A nanobody against an archaeal DUF1844 protein

The surface covered by this nanobody was a mostly helical face of a DUF1844 domain-containing protein from a Candidatus Bathyarchaeota archaeon. It mixed hydrophobic side chains with polar and acidic ones.

Target sequence: MSDEFQQIDLLDLEIEEIFRFFIGLTSNKALQYLGISLKEGETVEKDLVRSRLAIDITDYLVKKMDPYLEDEEETHLKQMVSNLQFTYFRESN

Starting nanobody: QVQLQESGGGLVQPGGSLRLSCAASGTPFQPFLMGWYRQAPGKERELVASILTQGNTLYAESVEGRFTISRDNVKNTLYLQMNSLKPEDTAMYYCRDYTTRSWGQGTQVTVSS

This is the structural model for those sequences.
């Protein structure tokens, strides 16, 4: 219990903040479904069906968020999506 | 409502080193993209470096090769290792969380002989 706020309600966030959080979460899930561990000692199983879903949704969110993204943010996220798509292609062949 | 607290600034001679830290708290989520900015007197705030939770980094051209951004995703702490400091690096350094577009209070770095 190290939270310095009273209970945080996600509905208190603006929609752009929520979507930034979703982009982070879905991109991390995509990596896990590609068989890439994000935690030391974790064994992950590939799930290319769910990986494709997570990647497609991440890509959609980044594209919709483009007018709201700062320049360095846009660069990071577009490169990240491209990397996910390339990894998916390699793992699916 | 994200709380960002910078530390590690100070006075250092040219060629010296400093390590800045930024502790992130007060959020139910891990900041996905974080960065360091700096603002010298009379200048606009400029990006120094940024990093994803996944480890990918970007650097301003003026600091590449001298500064290293890193993060500890368990502690939600962002770091900036600054080597080969120059007088031009004198500025207030700010931590940023891009999810909520939050800023820290800043920590002063002064490079002077």

Residues are numbered sequentially along each chain, without an antibody numbering scheme. Every structure and effect described here came from comparing computed models, and none was measured.

At the start, the binder's CDR1 lay against target Ile8, Phe21 and Met80, and its CDR2 met target Asn28 and His76. CDR3 reached target Arg20 and the acidic cluster of Glu70, Glu72 and Glu73.

Trial 1. In the G26Y variant, predicted recognition of the target was intact. Gly26 in the binder's CDR1 had only grazed target Ile8, whereas tyrosine rested against Gln6 and Ile8. This extra contact apparently added little, and the edit was dropped.

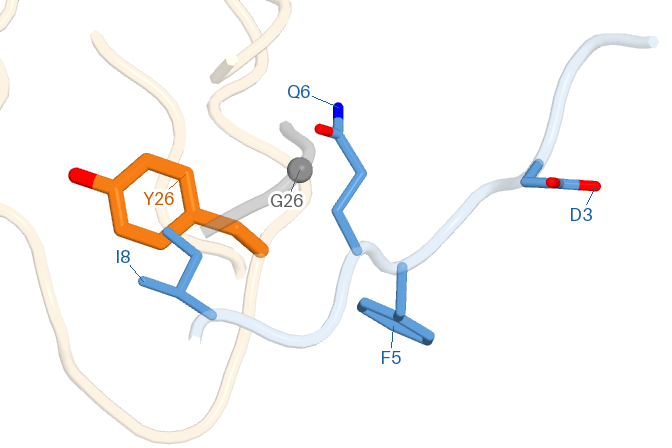
G26Y near target Gln6 and Ile8, with the old side chain gray, the new one orange and target residues blue. In every panel, a dashed line is a polar contact in that particular model; only those that persist from model to model count as bonds in the text.

Trial 2. The N56R change seemed to hurt predicted binding badly. Asn56 in the binder's CDR2 had lightly touched target His76 and Asn83, and with arginine the complex could not be modelled reliably. The long, charged side chain may not have fitted there. Asparagine stayed.

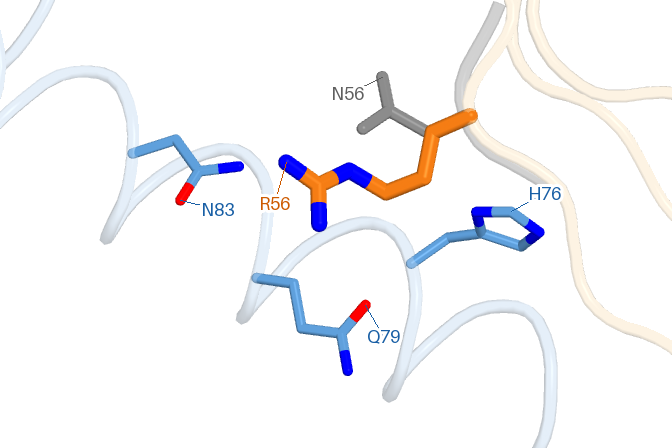
N56R laid onto the earlier pose, with target His76, Gln79 and Asn83.

Trial 3. The P31L variant was predicted to leave this binder better able to bind the target. Neither residue at this CDR1 position made a steady target contact, but binder Phe29 gained packing against target Leu10. Removing proline's backbone constraint perhaps let the loop settle differently. This became the running best.

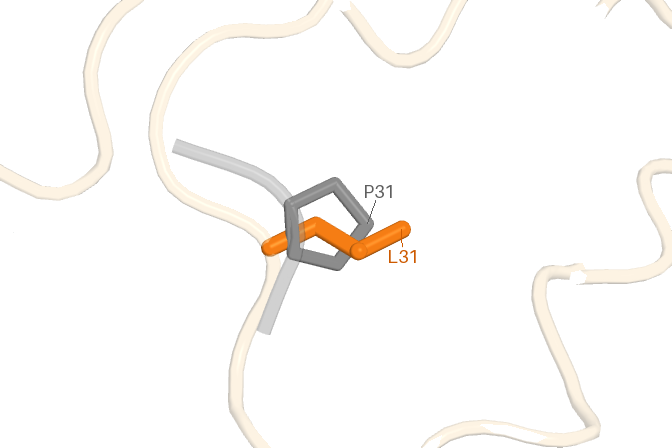
P31L, with no target residue close enough to be drawn.

Trial 4. The L33P mutation severely compromised predicted affinity. Leu33 in the binder's CDR1 had packed against target Glu73 and His76, and the variant had no dependable pose. Proline offers less reach and no backbone NH, so both packing and local structure may have suffered. Leucine stayed.

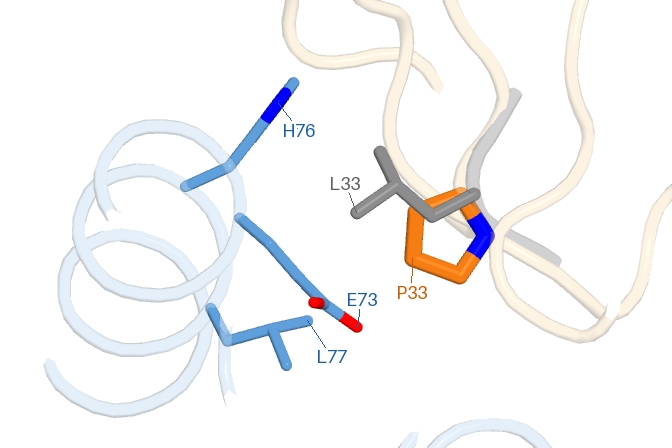
L33P laid onto the earlier pose, with target Glu73, His76 and Leu77.

Trial 5. For L52D with N56G, the bottom line was improved predicted binding. In the binder's CDR2, Leu52 had lain against target His76 and Met80, whereas aspartate hydrogen-bonded to His76, a natural partner for a carboxylate. Glycine preserved position 56's backbone bond to His76, and binder Gln54 gained a bond to the backbone of target Ser27. Neither edit could be credited alone, and both entered the running best.

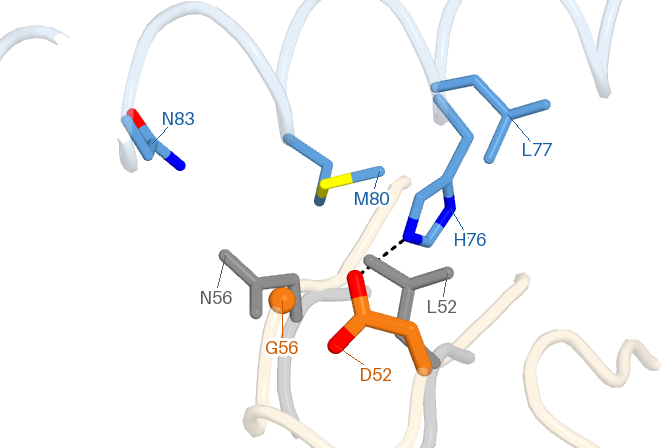
L52D and N56G with target His76, Leu77, Met80 and Asn83.

Trial 6. The mutant carrying P28L and S50P was expected to bind far less avidly than the running best. Binder Pro28 in CDR1 had packed against target Gln7 and Ile8, and Ser50 in CDR2 had hydrogen-bonded to target His76. No credible pose emerged. Losing the serine hydroxyl or reshaping either loop could have been responsible, and both edits were dropped.

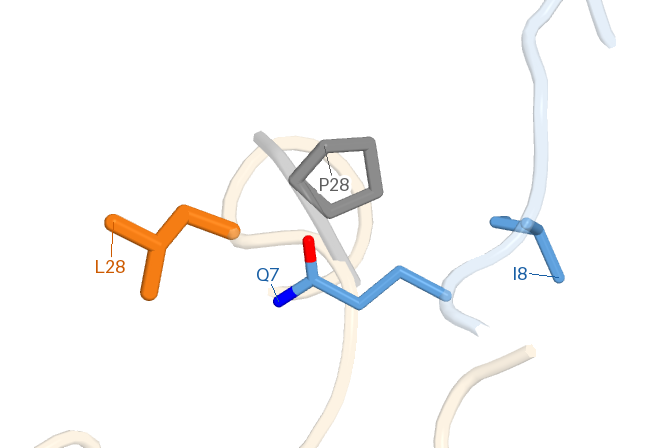
P28L laid onto the earlier pose, with target Gln7 and Ile8.

Trial 7. In the T53N variant, predicted recognition was essentially unchanged. Thr53 in the binder's CDR2 had hydrogen-bonded to target Asn28, and asparagine added bonds to Ser27 and the Gly24 backbone. However, binder Phe32 traded target Gly24 and Met80 for Arg20, and binder Gln54 lost its bond to target Ser27. Gains and losses may have cancelled, and the edit was set aside.

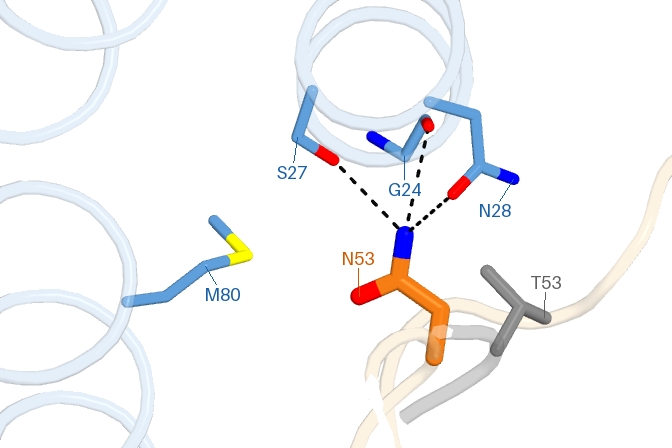
T53N with target Gly24, Ser27, Asn28 and Met80.

Trial 8. The I51L change seemed to do almost nothing to predicted binding. Both residues at this CDR2 position only brushed target His76, while binder Phe32 shifted from target Met80 toward Phe21 and Leu25. One hydrophobic side chain apparently served as well as the other, and isoleucine stayed.

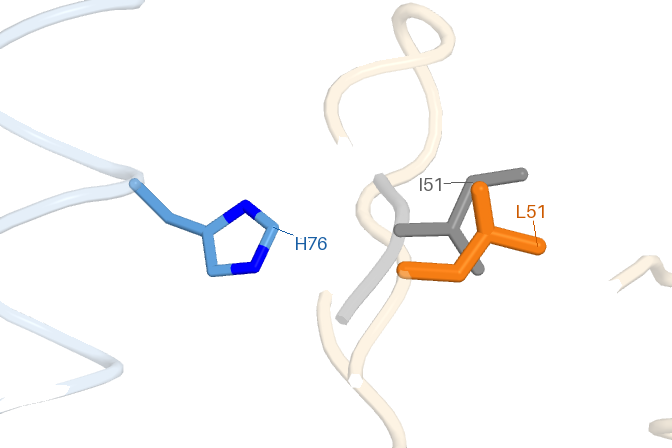
I51L with target His76.

Trial 9. The F32I variant was predicted to leave the binder better able to bind. Phe32 in the binder's CDR1 had touched target Gly24, Asn28, Leu77 and Met80, whereas isoleucine packed against Phe21. Binder Pro28 replaced Phe29 against that ring, binder Leu31 reached target Leu25, and the backbone of binder Gln30 bonded to target Asn28. Although binder Gln54 lost hydrogen bonds, the smaller side chain probably let CDR1 seat better. This became the running best.

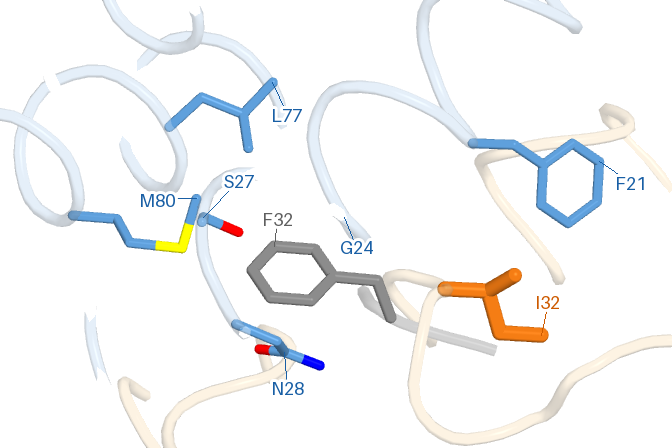
F32I with target Phe21, Gly24, Asn28, Leu77 and Met80.

Trial 10. The P28R mutation compromised predicted affinity. Binder Pro28 had rested on target Phe21, but arginine barely reached that ring or Gln7. Farther away, CDR2 gained contacts while several with target Glu72 disappeared. A compact nonpolar ring probably suited Phe21 better than a flexible charged chain, and proline stayed.

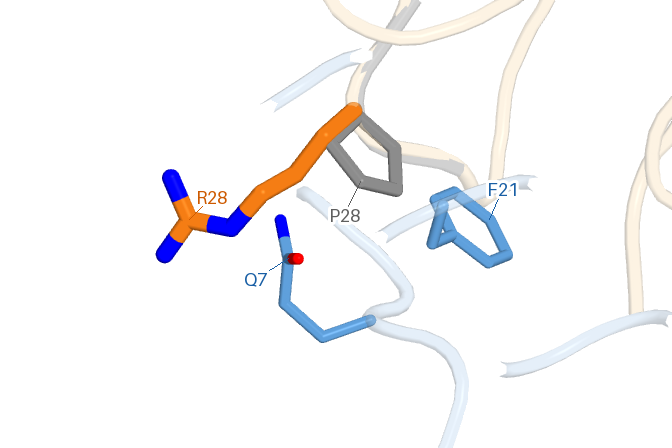
P28R with target Gln7 and Phe21.

Trial 11. The bottom line on G26R with Y98E was much poorer predicted binding. Binder position 26 remained marginal to the interface. Tyr98 in the binder's CDR3 had packed against target Glu70, Glu72 and Glu73 and hydrogen-bonded to Glu72, whereas glutamate put negative charge beside Glu70 and Glu72. Repulsion was the likely cause, though neither edit was tested alone. Both were dropped.

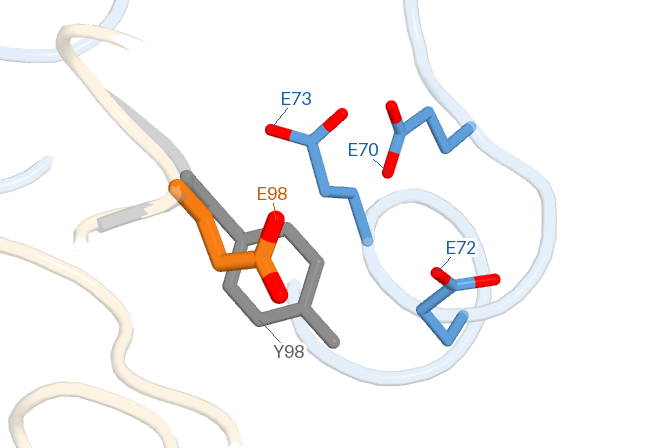
Y98E with target Glu70, Glu72 and Glu73.

Trial 12. The T53N mutant, now made with Ile32 in the binder, was expected to bind more avidly than the running best. Asparagine again extended threonine's bond with target Asn28 to Ser27 and the Gly24 backbone, and binder Gly56 regained its backbone bond to target His76. Only F32I distinguished this from trial 7, suggesting that the amide paid off once the bulky phenylalanine was gone. The edit joined the running best.

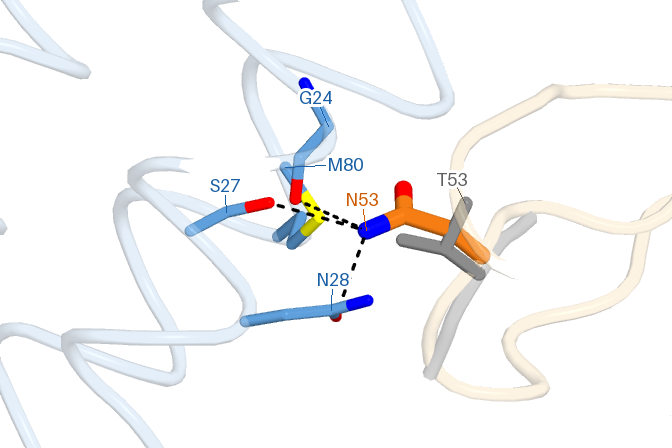
T53N with target Gly24, Ser27, Asn28 and Met80.

Trial 13. In the I51S variant, predicted recognition was far poorer. Serine, like isoleucine, hardly touched target His76, so direct contacts did not explain the loss. CDR1 rearranged, gaining some contacts but losing those of binder Pro28 with target Phe21 and binder Gln30 with target Asn28. Since leucine had been tolerated, hydrophobic bulk here probably supported the nanobody's own fold. Isoleucine stayed.

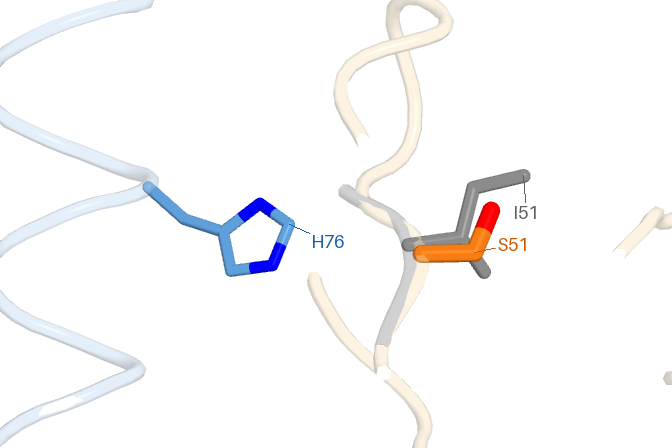
I51S with target His76.

Trial 14. The G26I change seemed to make little difference to predicted binding. Isoleucine packed against target Ile8 and Phe21, where glycine had only skimmed Ile8, and binder Gly56 lost its bond to target His76. As with tyrosine, added bulk brought no net gain, so glycine stayed.

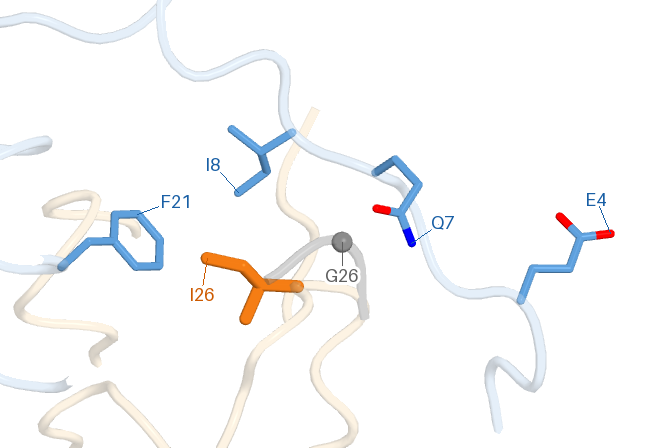
G26I with target Glu4, Gln7, Ile8 and Phe21.

Trial 15. Together, S50N and N53V were predicted to leave the binder much less able to bind. Binder Asn50 still contacted target His76 but lacked the backbone bond seen with serine. Binder Val53 lay against target Gly24 and Asn28, unable to supply asparagine's side-chain hydrogen bonds. Either polar loss could have mattered, and both edits were dropped.

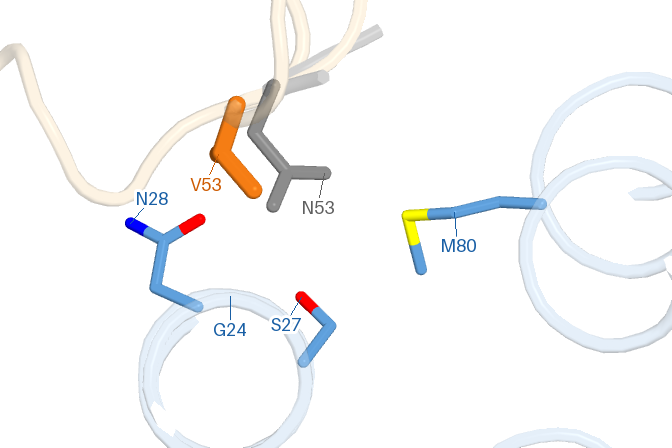
N53V with target Gly24, Ser27, Asn28 and Met80.

Trial 16. The N53S and L58K mutations together sharply compromised predicted affinity. Binder Ser53, probably too short to replace asparagine's bonds, scarcely touched target Asn28. At CDR2 position 58, lysine exchanged leucine's packing against target Glu72, Thr75 and His76 for a salt bridge to Glu72. That charge pair did not rescue the combination, and neither edit was kept.

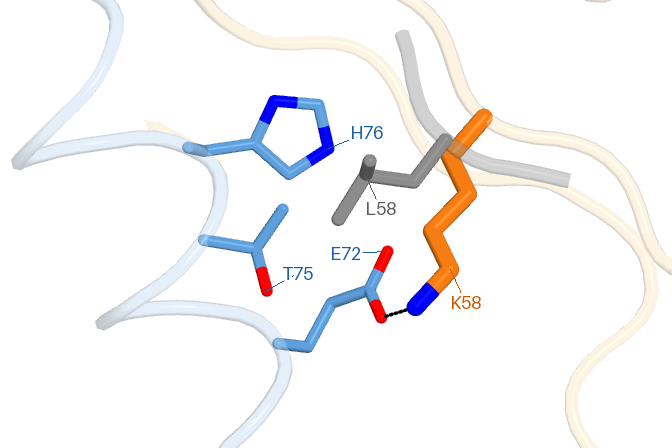
L58K with target Glu72, Thr75 and His76.

Trial 17. For L31H with S50R, the bottom line was far poorer predicted binding. Binder Leu31 had packed against target Gly24 and Leu25, and binder Ser50 had bonded closely to target His76. The variant could not be placed with confidence. Arginine may have crowded His76, or histidine may have suited the nonpolar patch poorly. Both edits were dropped.

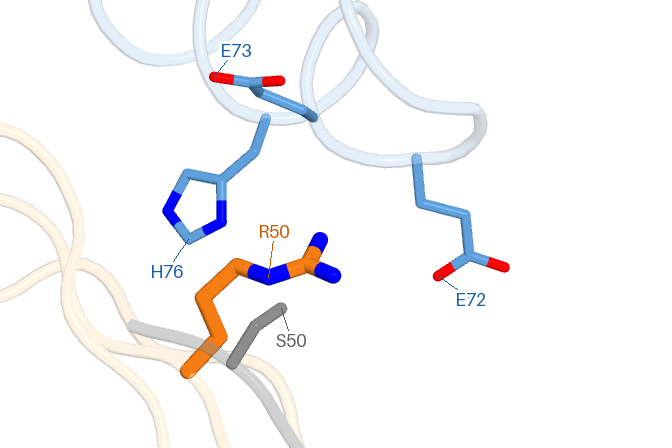
S50R laid onto the earlier pose, with target Glu72, Glu73 and His76.

Trial 18. The L58N mutant was expected to bind about as well as the running best. Asparagine replaced leucine's packing with a hydrogen bond to target Glu72. Binder Ser50 also bonded to Glu72, while binder Tyr37 and Tyr98 ceased to, suggesting that this glutamate could exchange partners at little cost. Leucine stayed.

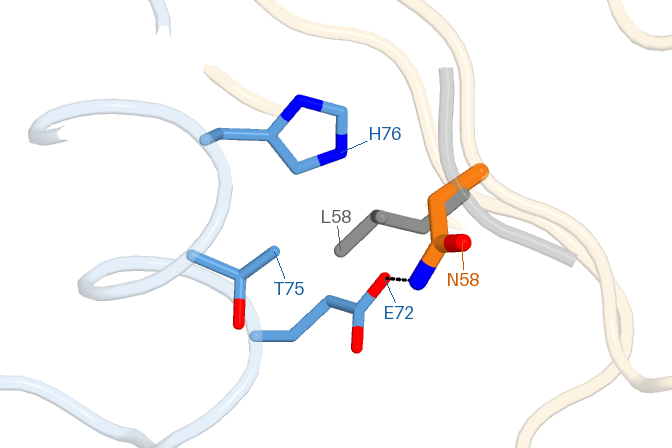
L58N with target Glu72, Thr75 and His76.

The best design overall came from trial 12 and carried P31L, F32I, L52D, T53N and N56G. Its predicted binding was far better than the starting design's, and its interface was modelled with confidence.

Final nanobody: QVQLQESGGGLVQPGGSLRLSCAASGTPFQLILMGWYRQAPGKERELVASIDNQGGTLYAESVEGRFTISRDNVKNTLYLQMNSLKPEDTAMYYCRDYTTRSWGQGTQVTVSS

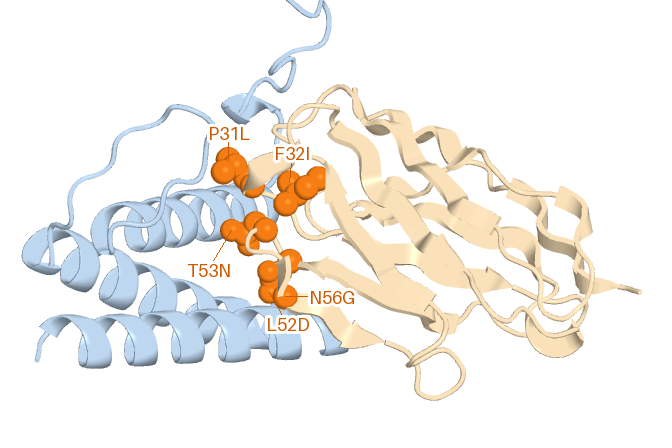
The final complex, with the target pale blue, the binder pale orange and side chains that differ from the start as orange spheres.

For this target, the predictions favored nonpolar CDR1 side chains, with binder Pro28 and Ile32 on target Phe21, binder Leu31 on target Gly24 and Leu25, and binder Leu33 beside target His76. In CDR2 they favored small or polar residues around that histidine (binder Ser50, Asp52 and Gly56, though none was tested singly), a hydrophobic residue at 51 and, given Ile32, asparagine at 53 to bond with target Gly24, Ser27 and Asn28. The target's acidic cluster was met by binder Arg96 and Tyr98, while binder positions 26 and 58 tolerated some variety. The predictions argued against arginine at binder positions 28 and 56, proline at 33 and serine at 51. On the weaker evidence of paired edits, they also discouraged replacing Ser50 or Asn53 and placing an acid at 98.